# Substitutions in a nanobody against XisI

The target is the bacterial protein XisI.

Target sequence: MDKLNQYQTIIQDLLLEHAKTKPAYGDIEVDVSFDAERHHYQIWHTGWLQKRWVHHCPMHFTIRNNKIWLLANSTEYDLAQELVEQGVPKQDIVLGFHPSYMRELSDYAVG

Starting nanobody, numbered sequentially along the chain: DVQLQASGGGSVQAGGSLRLSCVASQNLTKFLSLGWYRQVPGSQRERVALINNVMTIYAGSVEGRFTISRDNAKNSIYLQMNNLKPEDSAVYYCRAYTRKAYWGQGTQVTVSS

Predicted structure:
Amino acid sequence: MDKLNQYQTIIQDLLLEHAKTKPAYGDIEVDVSFDAERHHYQIWHTGWLQKRWVHHCPMHFTIRNNKIWLLANSTEYDLAQELVEQGVPKQDIVLGFHPSYMRELSDYAVG
Amino acid sequence: DVQLQASGGGSVQAGGSLRLSCVASQNLTKFLSLGWYRQVPGSQRERVALINNVMTIYAGSVEGRFTISRDNAKNSIYLQMNNLKPEDSAVYYCRAYTRKAYWGQGTQVTVSS
Repeated sequence: MDKLNQYQTIIQDLLLEHAKTKPAYGDIEVDVSFDAERHHYQIWHTGWLQKRWVHHCPMHFTIRNNKIWLLANSTEYDLAQELVEQGVPKQDIVLGFHPSYMRELSDYAVG
Repeated sequence: DVQLQASGGGSVQAGGSLRLSCVASQNLTKFLSLGWYRQVPGSQRERVALINNVMTIYAGSVEGRFTISRDNAKNSIYLQMNNLKPEDSAVYYCRAYTRKAYWGQGTQVTVSS
């Protein structure tokens, strides 16, 4: 199994595990959205919290040049470390929501 | 609540073999990954082997000598350790991971020259 397929499966398993947990308040649905052709893997929260419509993507990964790019994490979880815990080397993980100069200061890949 | 019970450690001469076992209180398929780690006094715990749904990873120092495996029917994780060296002496811990780590109590491996 090549690296792209391995990383795709790791991401999907991780997001499916996270999707088992719903927000504590509101009538919020939690859905995964997997685009295996363009390699975008997301969790979405949609629904009503009292009078406010919630439409939010708390977790978003893409795969680019055999590296996992973390594009969004608005949660308390350290998603990059969770990838490390699944055996992904730090040099194959990019904190895509950081500018390049910040990525150069971390143990993760610049790009 | 997840309980992991490690066993199979002991004393062995260099070049010998041991097989570690770890029994989980829950179905192994509930975890994203399973592994074996080791620790010598005064050092950090280091990963020796990991298995998930897509790959198996070994530390460079044990590659070719150690084999991690799992038996889902017995809720058990194994580490077959061959051609043991004195530097392999450590406490070995099994680990199951999903969104947090669950650890076994450890089993001592001692390799004599």

Every structure and every effect on binding described here comes from computation rather than experiment.

## T56P/T98N

Would T56P/T98N be a predicted gain or loss for binding to the target? A large loss.

In the binder's CDR3, Asn98 keeps the hydrogen bond that threonine makes to target Glu17. Position 56, in CDR2, has no lasting contact with either side chain, yet neighbouring Val54 and Met55 lose their packing against target Ile10 and Gly87, respectively. Proline restricts the backbone and may distort CDR2, although the paired substitutions leave the cause open. The starting design remains the running best.

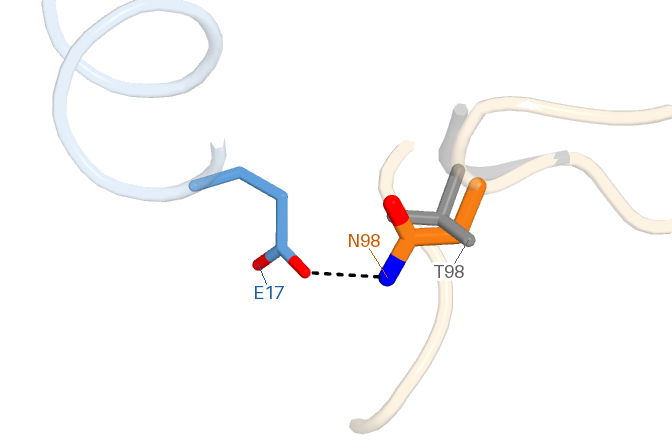
T98N beside target Glu17, with the old side chain gray, the new one orange and target residues blue. Each close-up shows one of several predicted models, with close polar atoms joined by dashes; only those that persist from model to model count as bonds in the text.

## K100Q

By your best estimate, does K100Q strengthen, weaken or preserve binding? It roughly preserves it, by this estimate.

Neither lysine nor glutamine at this CDR3 position holds a contact with the target, which probably explains why removing the charge matters so little. The running best keeps Lys100.

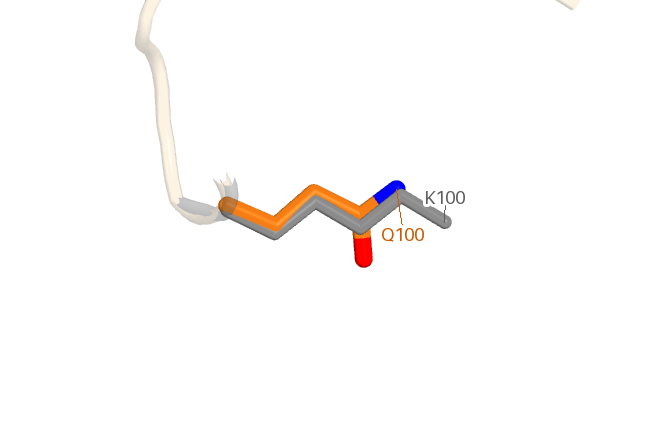
K100Q, with no target residue near enough to be drawn.

## V54H

Is V54H expected to increase affinity for the target? No; a large decrease is expected.

The binder's Val54, in CDR2, nestles against target Met1 and the helix residues Gln6, Thr9 and Ile10. With histidine, the complex cannot be placed reliably. A larger, more polar ring likely fits poorly where compact valine sits, and Val54 stays.

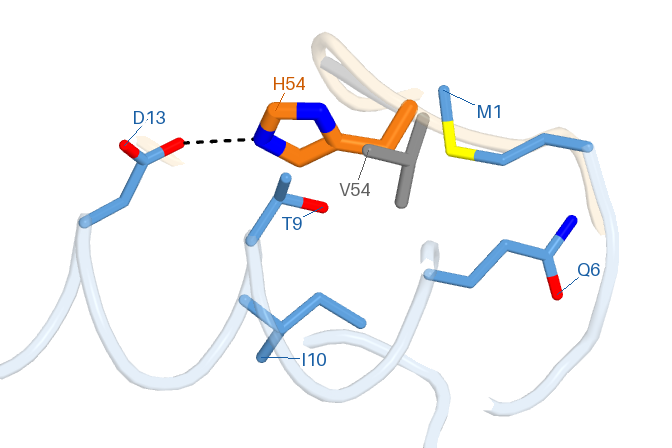
V54H among target Met1, Gln6, Thr9, Ile10 and Asp13.

## S33D

Would S33D be a gain or a loss in predicted binding? A large loss.

The binder's Ser33, in CDR1, hydrogen-bonds to the backbone of target Glu85. The aspartate variant yields no dependable binding arrangement. Aspartate is larger, normally cannot donate a hydrogen bond and brings negative charge near a glutamate, any of which could hurt. Serine is retained.

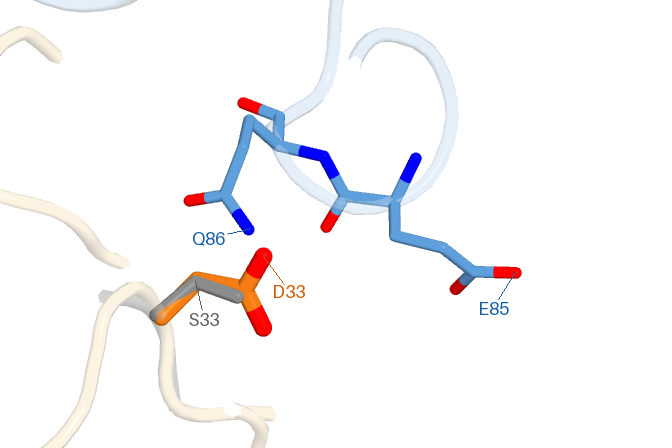
S33D overlaid on the earlier design's pose, near target Glu85 and Gln86.

## S33L

Would you estimate that S33L strengthens, weakens or preserves binding? It weakens it greatly, by this estimate.

Leucine gives up the backbone hydrogen bond and only grazes target Glu85 and Gln86. The binder's Asn52 gains a hydrogen bond to Gln86, but Leu50 loses its packing there, while Arg95 loses its salt bridge to target Glu85 and Tyr97 its packing on that residue. Together with aspartate, this suggests that position 33 needs a small hydrogen-bond donor. The running best is unchanged.

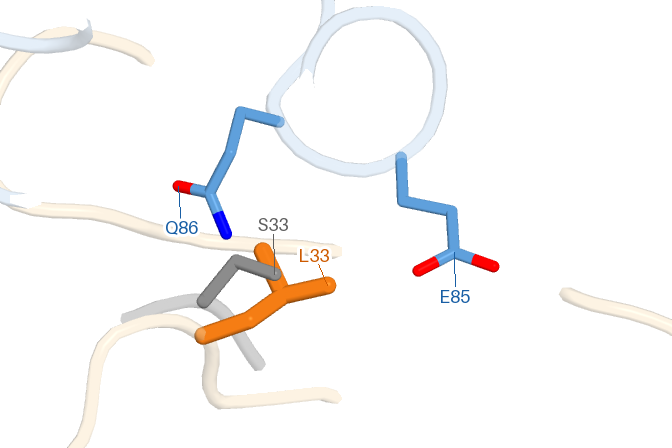
S33L beside target Glu85 and Gln86.

## L32M/Y97S

Is L32M/Y97S expected to raise affinity? No; a decrease is expected.

In CDR1, Met32 keeps leucine's contacts with target Asp13, Glu17 and Gln86 and also reaches Leu14. In CDR3, replacing Tyr97 with serine removes packing against target Glu85, leaving only a faint contact with Gln86. The binder's Thr98 also loses its hydrogen bond to target Glu17. The missing ring is a plausible cause, though neither substitution is tested alone. Neither is kept.

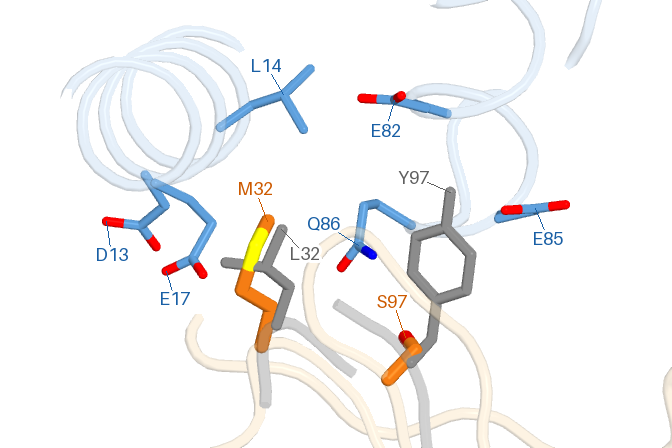
L32M/Y97S with target Asp13, Leu14, Glu17, Glu82, Glu85 and Gln86.

## R99M/A101K

Would R99M/A101K be a modelled gain or loss for binding? A gain.

Both positions lie in CDR3. Met99 still rests on target Glu17 and His18, but lacks arginine's hydrogen bonds to target Thr21 and Tyr77. Lys101 forms a salt bridge with target Glu85, where alanine has no stable contact, and the binder's Arg95 adds a hydrogen bond to that glutamate's backbone. The new charge pairing may outweigh the lost bonds, but the credit belongs to the pair. This variant becomes the running best.

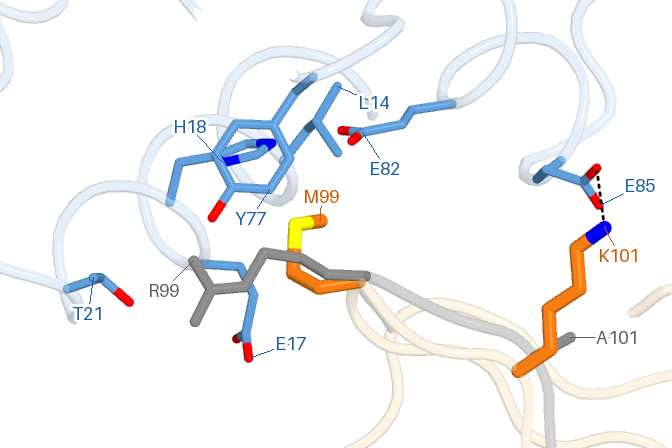
R99M/A101K with target Leu14, Glu17, His18, Thr21, Tyr77, Glu82 and Glu85.

## N53R

What is your best estimate for N53R: stronger, weaker or unchanged binding? Stronger, by this estimate.

The binder's Asn53, in CDR2, hydrogen-bonds to Asp13 on a target helix. Arginine turns this into a salt bridge. Nearby, Leu50 gains packing against target Gly87, Met55 packs against target Ile10, and the Val54 backbone hydrogen-bonds to target Gln6. A long, positive side chain appears to complement the aspartate and help seat the loop. Arg53 joins the running best.

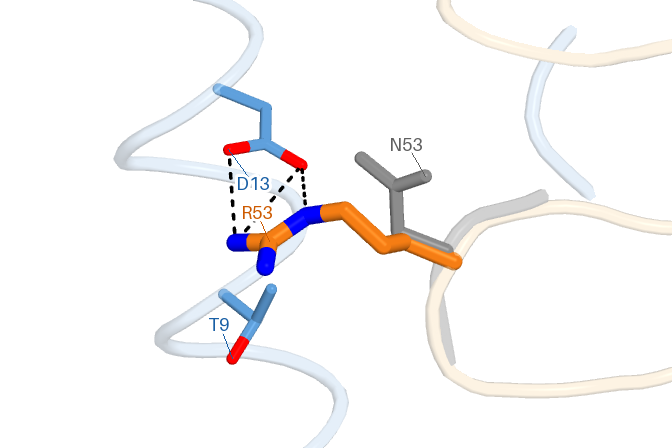
N53R beside target Thr9 and Asp13.

## R53N/Y97K

Is R53N/Y97K expected to increase affinity? No; a decrease is expected.

Asn53 reduces the salt bridge with target Asp13 to a hydrogen bond. Lys97 keeps tyrosine's packing on target Glu85 and adds a salt bridge to it. CDR1 contacts also shift, with Ser33 trading the backbone of target Glu85 for Gln86. Undoing the favorable N53R could explain the decline, so lysine's own effect is unclear. The running best keeps Arg53 and Tyr97.

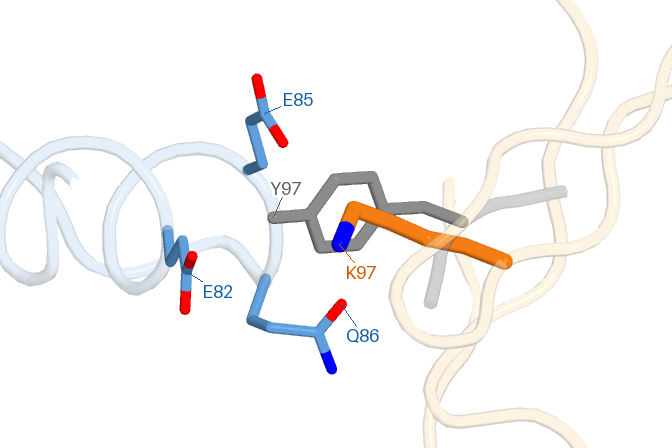
Y97K near target Glu82, Glu85 and Gln86.

## N52W/K101Y

Would N52W/K101Y be a predicted gain or loss? A large loss.

In the running best, Asn52 in CDR2 hydrogen-bonds to the backbone of target Gln86, and Lys101 pairs with target Glu85. With aromatic residues at both positions, the binder has no trustworthy placement. Tryptophan may crowd the target's backbone, and tyrosine cannot form a salt bridge, but their effects cannot be separated. Both are dropped.

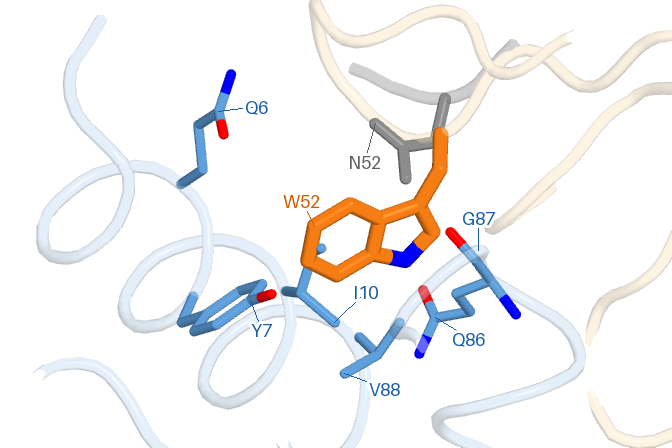
N52W overlaid on the earlier design's pose, among target Gln6, Tyr7, Ile10, Gln86, Gly87 and Val88.

## R53N/K101H

By your estimate, does R53N/K101H strengthen, weaken or preserve binding? It is estimated to weaken it.

Asn53 again offers target Asp13 a hydrogen bond in place of a salt bridge. His101 still lies against target Glu85, but without lysine's charge pairing. Histidine is mostly uncharged at neutral pH, so the variant probably complements this acidic surface less well. The running best stands.

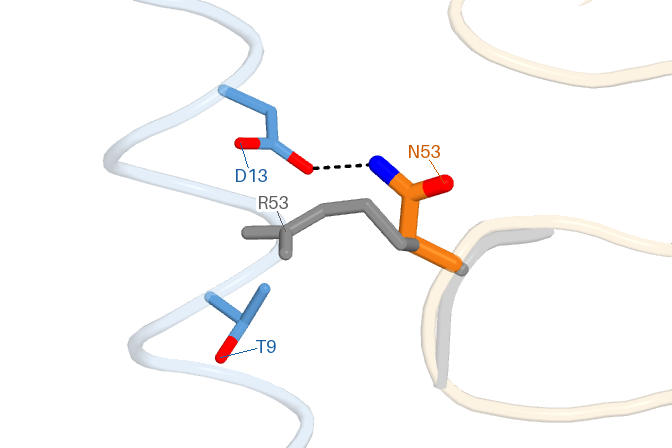
R53N beside target Thr9 and Asp13.

## R53H/K101R

Should R53H/K101R be expected to raise affinity? No; a large decrease is expected.

His53 hydrogen-bonds to target Asp13 without a salt bridge, and the binder's Met55 loses contact with target Ile10. Arg101 preserves the salt bridge to target Glu85 but not lysine's packing. Losing the charge at position 53 fits the earlier results, though the contacts do not fully explain so large a drop. Neither substitution is carried forward.

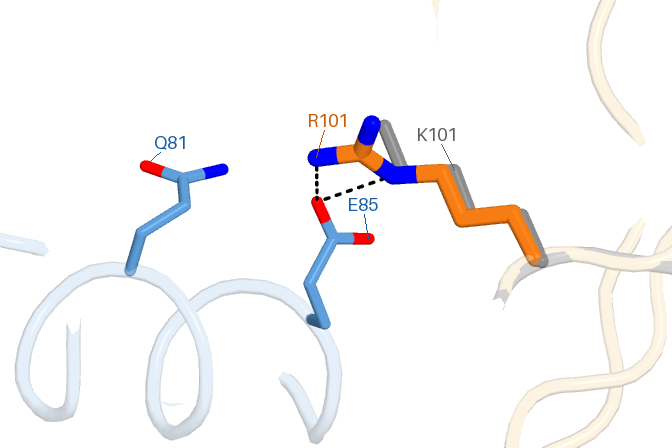
K101R near target Gln81 and Glu85.

## L32A/L50N

Would L32A/L50N be a gain or a loss in computed binding? A large loss.

The binder's Leu32 here spans target Asp13, Leu14, Glu17 and Gln86, whereas alanine reaches only Gln86. In CDR2, Asn50 exchanges leucine's packing on target Gln86 and Gly87 for hydrogen bonds to the backbone of Glu85 and Gln86. The binder's Thr98 also lets go of target Glu17. The new polar contacts apparently cannot repay the lost packing, and both leucines stay.

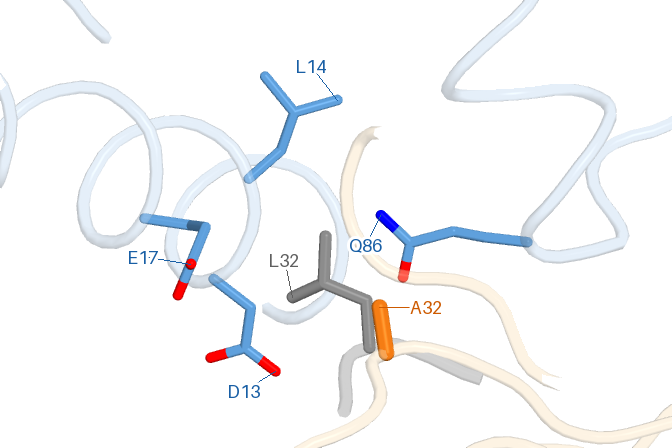
L32A with target Asp13, Leu14, Glu17 and Gln86.

## R95K/Y97H

Would you estimate stronger, weaker or unchanged binding for R95K/Y97H? Weaker, by this estimate.

The binder's Arg95, in CDR3, holds target Glu85 through a salt bridge and a backbone hydrogen bond. Lysine has the same charge but maintains neither, perhaps because it lacks arginine's reach and forked tip. His97 keeps the packing on Glu85 and adds a hydrogen bond to target Gln86, while the binder's Ser33 and Thr98 lose their usual hydrogen bonds. Losing arginine is a likely but unisolated cause. The running best is retained.

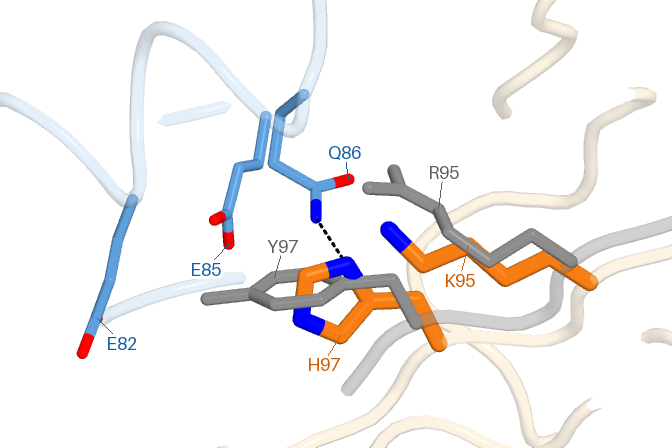
R95K/Y97H near target Glu82, Glu85 and Gln86.

## T98N

Is T98N expected to increase affinity? No; essentially no change is expected.

Asparagine keeps threonine's hydrogen bond to target Glu17 and adds some packing, so either polar side chain seems to serve. This points toward proline as the trouble in T56P/T98N, although that pair was made in a different background. Thr98 stays.

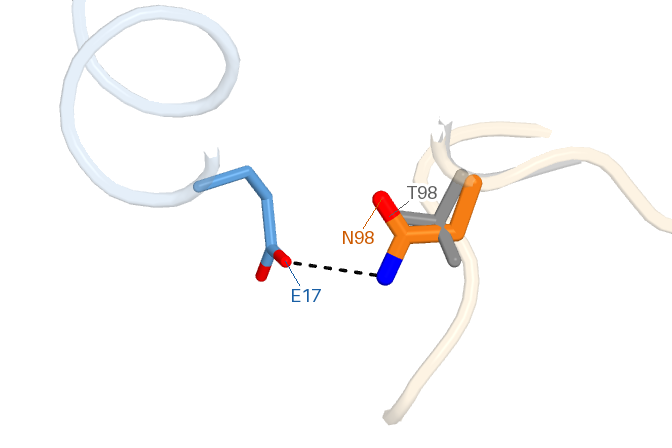
T98N beside target Glu17.

## M55F/I57V

Would M55F/I57V be a predicted gain or loss for binding? A gain.

In CDR2, Phe55 covers the same target residues as methionine: Gln6, Ile10 and Gly87. Val57 packs against Gly87, which isoleucine only brushes, and the binder's Asn52 gains contact with target Ile10. A rigid ring beside a smaller neighbour may fit this surface more snugly, though the individual contributions are unknown. Both substitutions enter the running best.

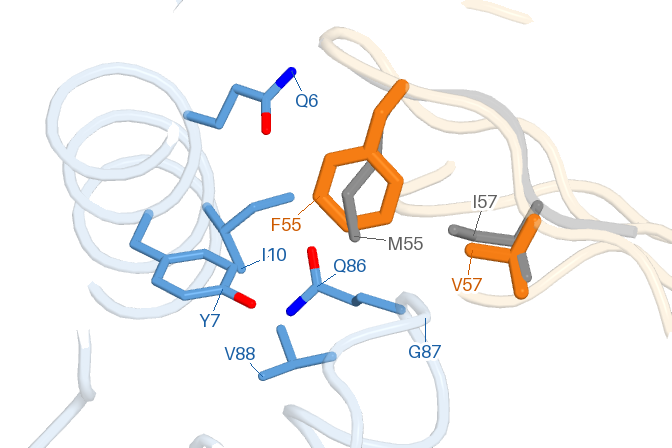
M55F/I57V among target Gln6, Tyr7, Ile10, Gln86, Gly87 and Val88.

## The resulting design

The best design overall carries N53R/M55F/I57V/R99M/A101K. It is predicted to bind far better than the starting nanobody, with a confidently modelled interface.

Final sequence: DVQLQASGGGSVQAGGSLRLSCVASQNLTKFLSLGWYRQVPGSQRERVALINRVFTVYAGSVEGRFTISRDNAKNSIYLQMNNLKPEDSAVYYCRAYTMKKYWGQGTQVTVSS

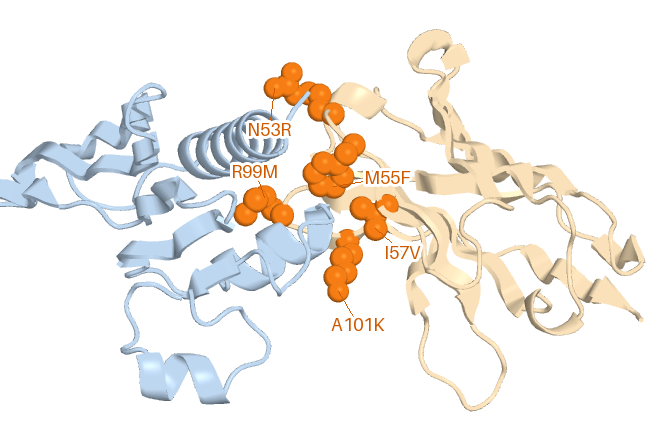
The whole final complex, with the target pale blue, the binder pale orange and side chains that differ from the start as orange spheres.

## What XisI wants from a binder

The predictions favor positive side chains facing the target's acidic residues: binder Arg53 at target Asp13, and binder Arg95 and Lys101 at target Glu85. Charge alone may not suffice, since variants with lysine at 95 or arginine at 101 fare worse, albeit alongside other substitutions.

They also favor close nonpolar packing. The binder's compact Val54 and aromatic Phe55 cover the region around target Gln6 and Ile10, while Leu32, Leu50 and Val57 fill in around target Gln86 and Gly87. In CDR3, Tyr97 lies against target Glu85 and Gln86, and Met99 against target Glu17, His18 and Tyr77.

Small polar residues supply hydrogen bonds: binder Ser33 and Asn52 to the target backbone at Glu85 and Gln86, and threonine or asparagine at 98 to target Glu17. Framework Arg47 bonds to the backbone of target Val84 but is never varied, and binder position 100 tolerates glutamine.

The predictions most clearly argue against aspartate or leucine at binder position 33, histidine at 54 and giving up Arg53. On the weaker evidence of paired substitutions, they also discourage proline at 56, aromatic residues at 52 and 101, and trading away the packing at 32, 50 and 97.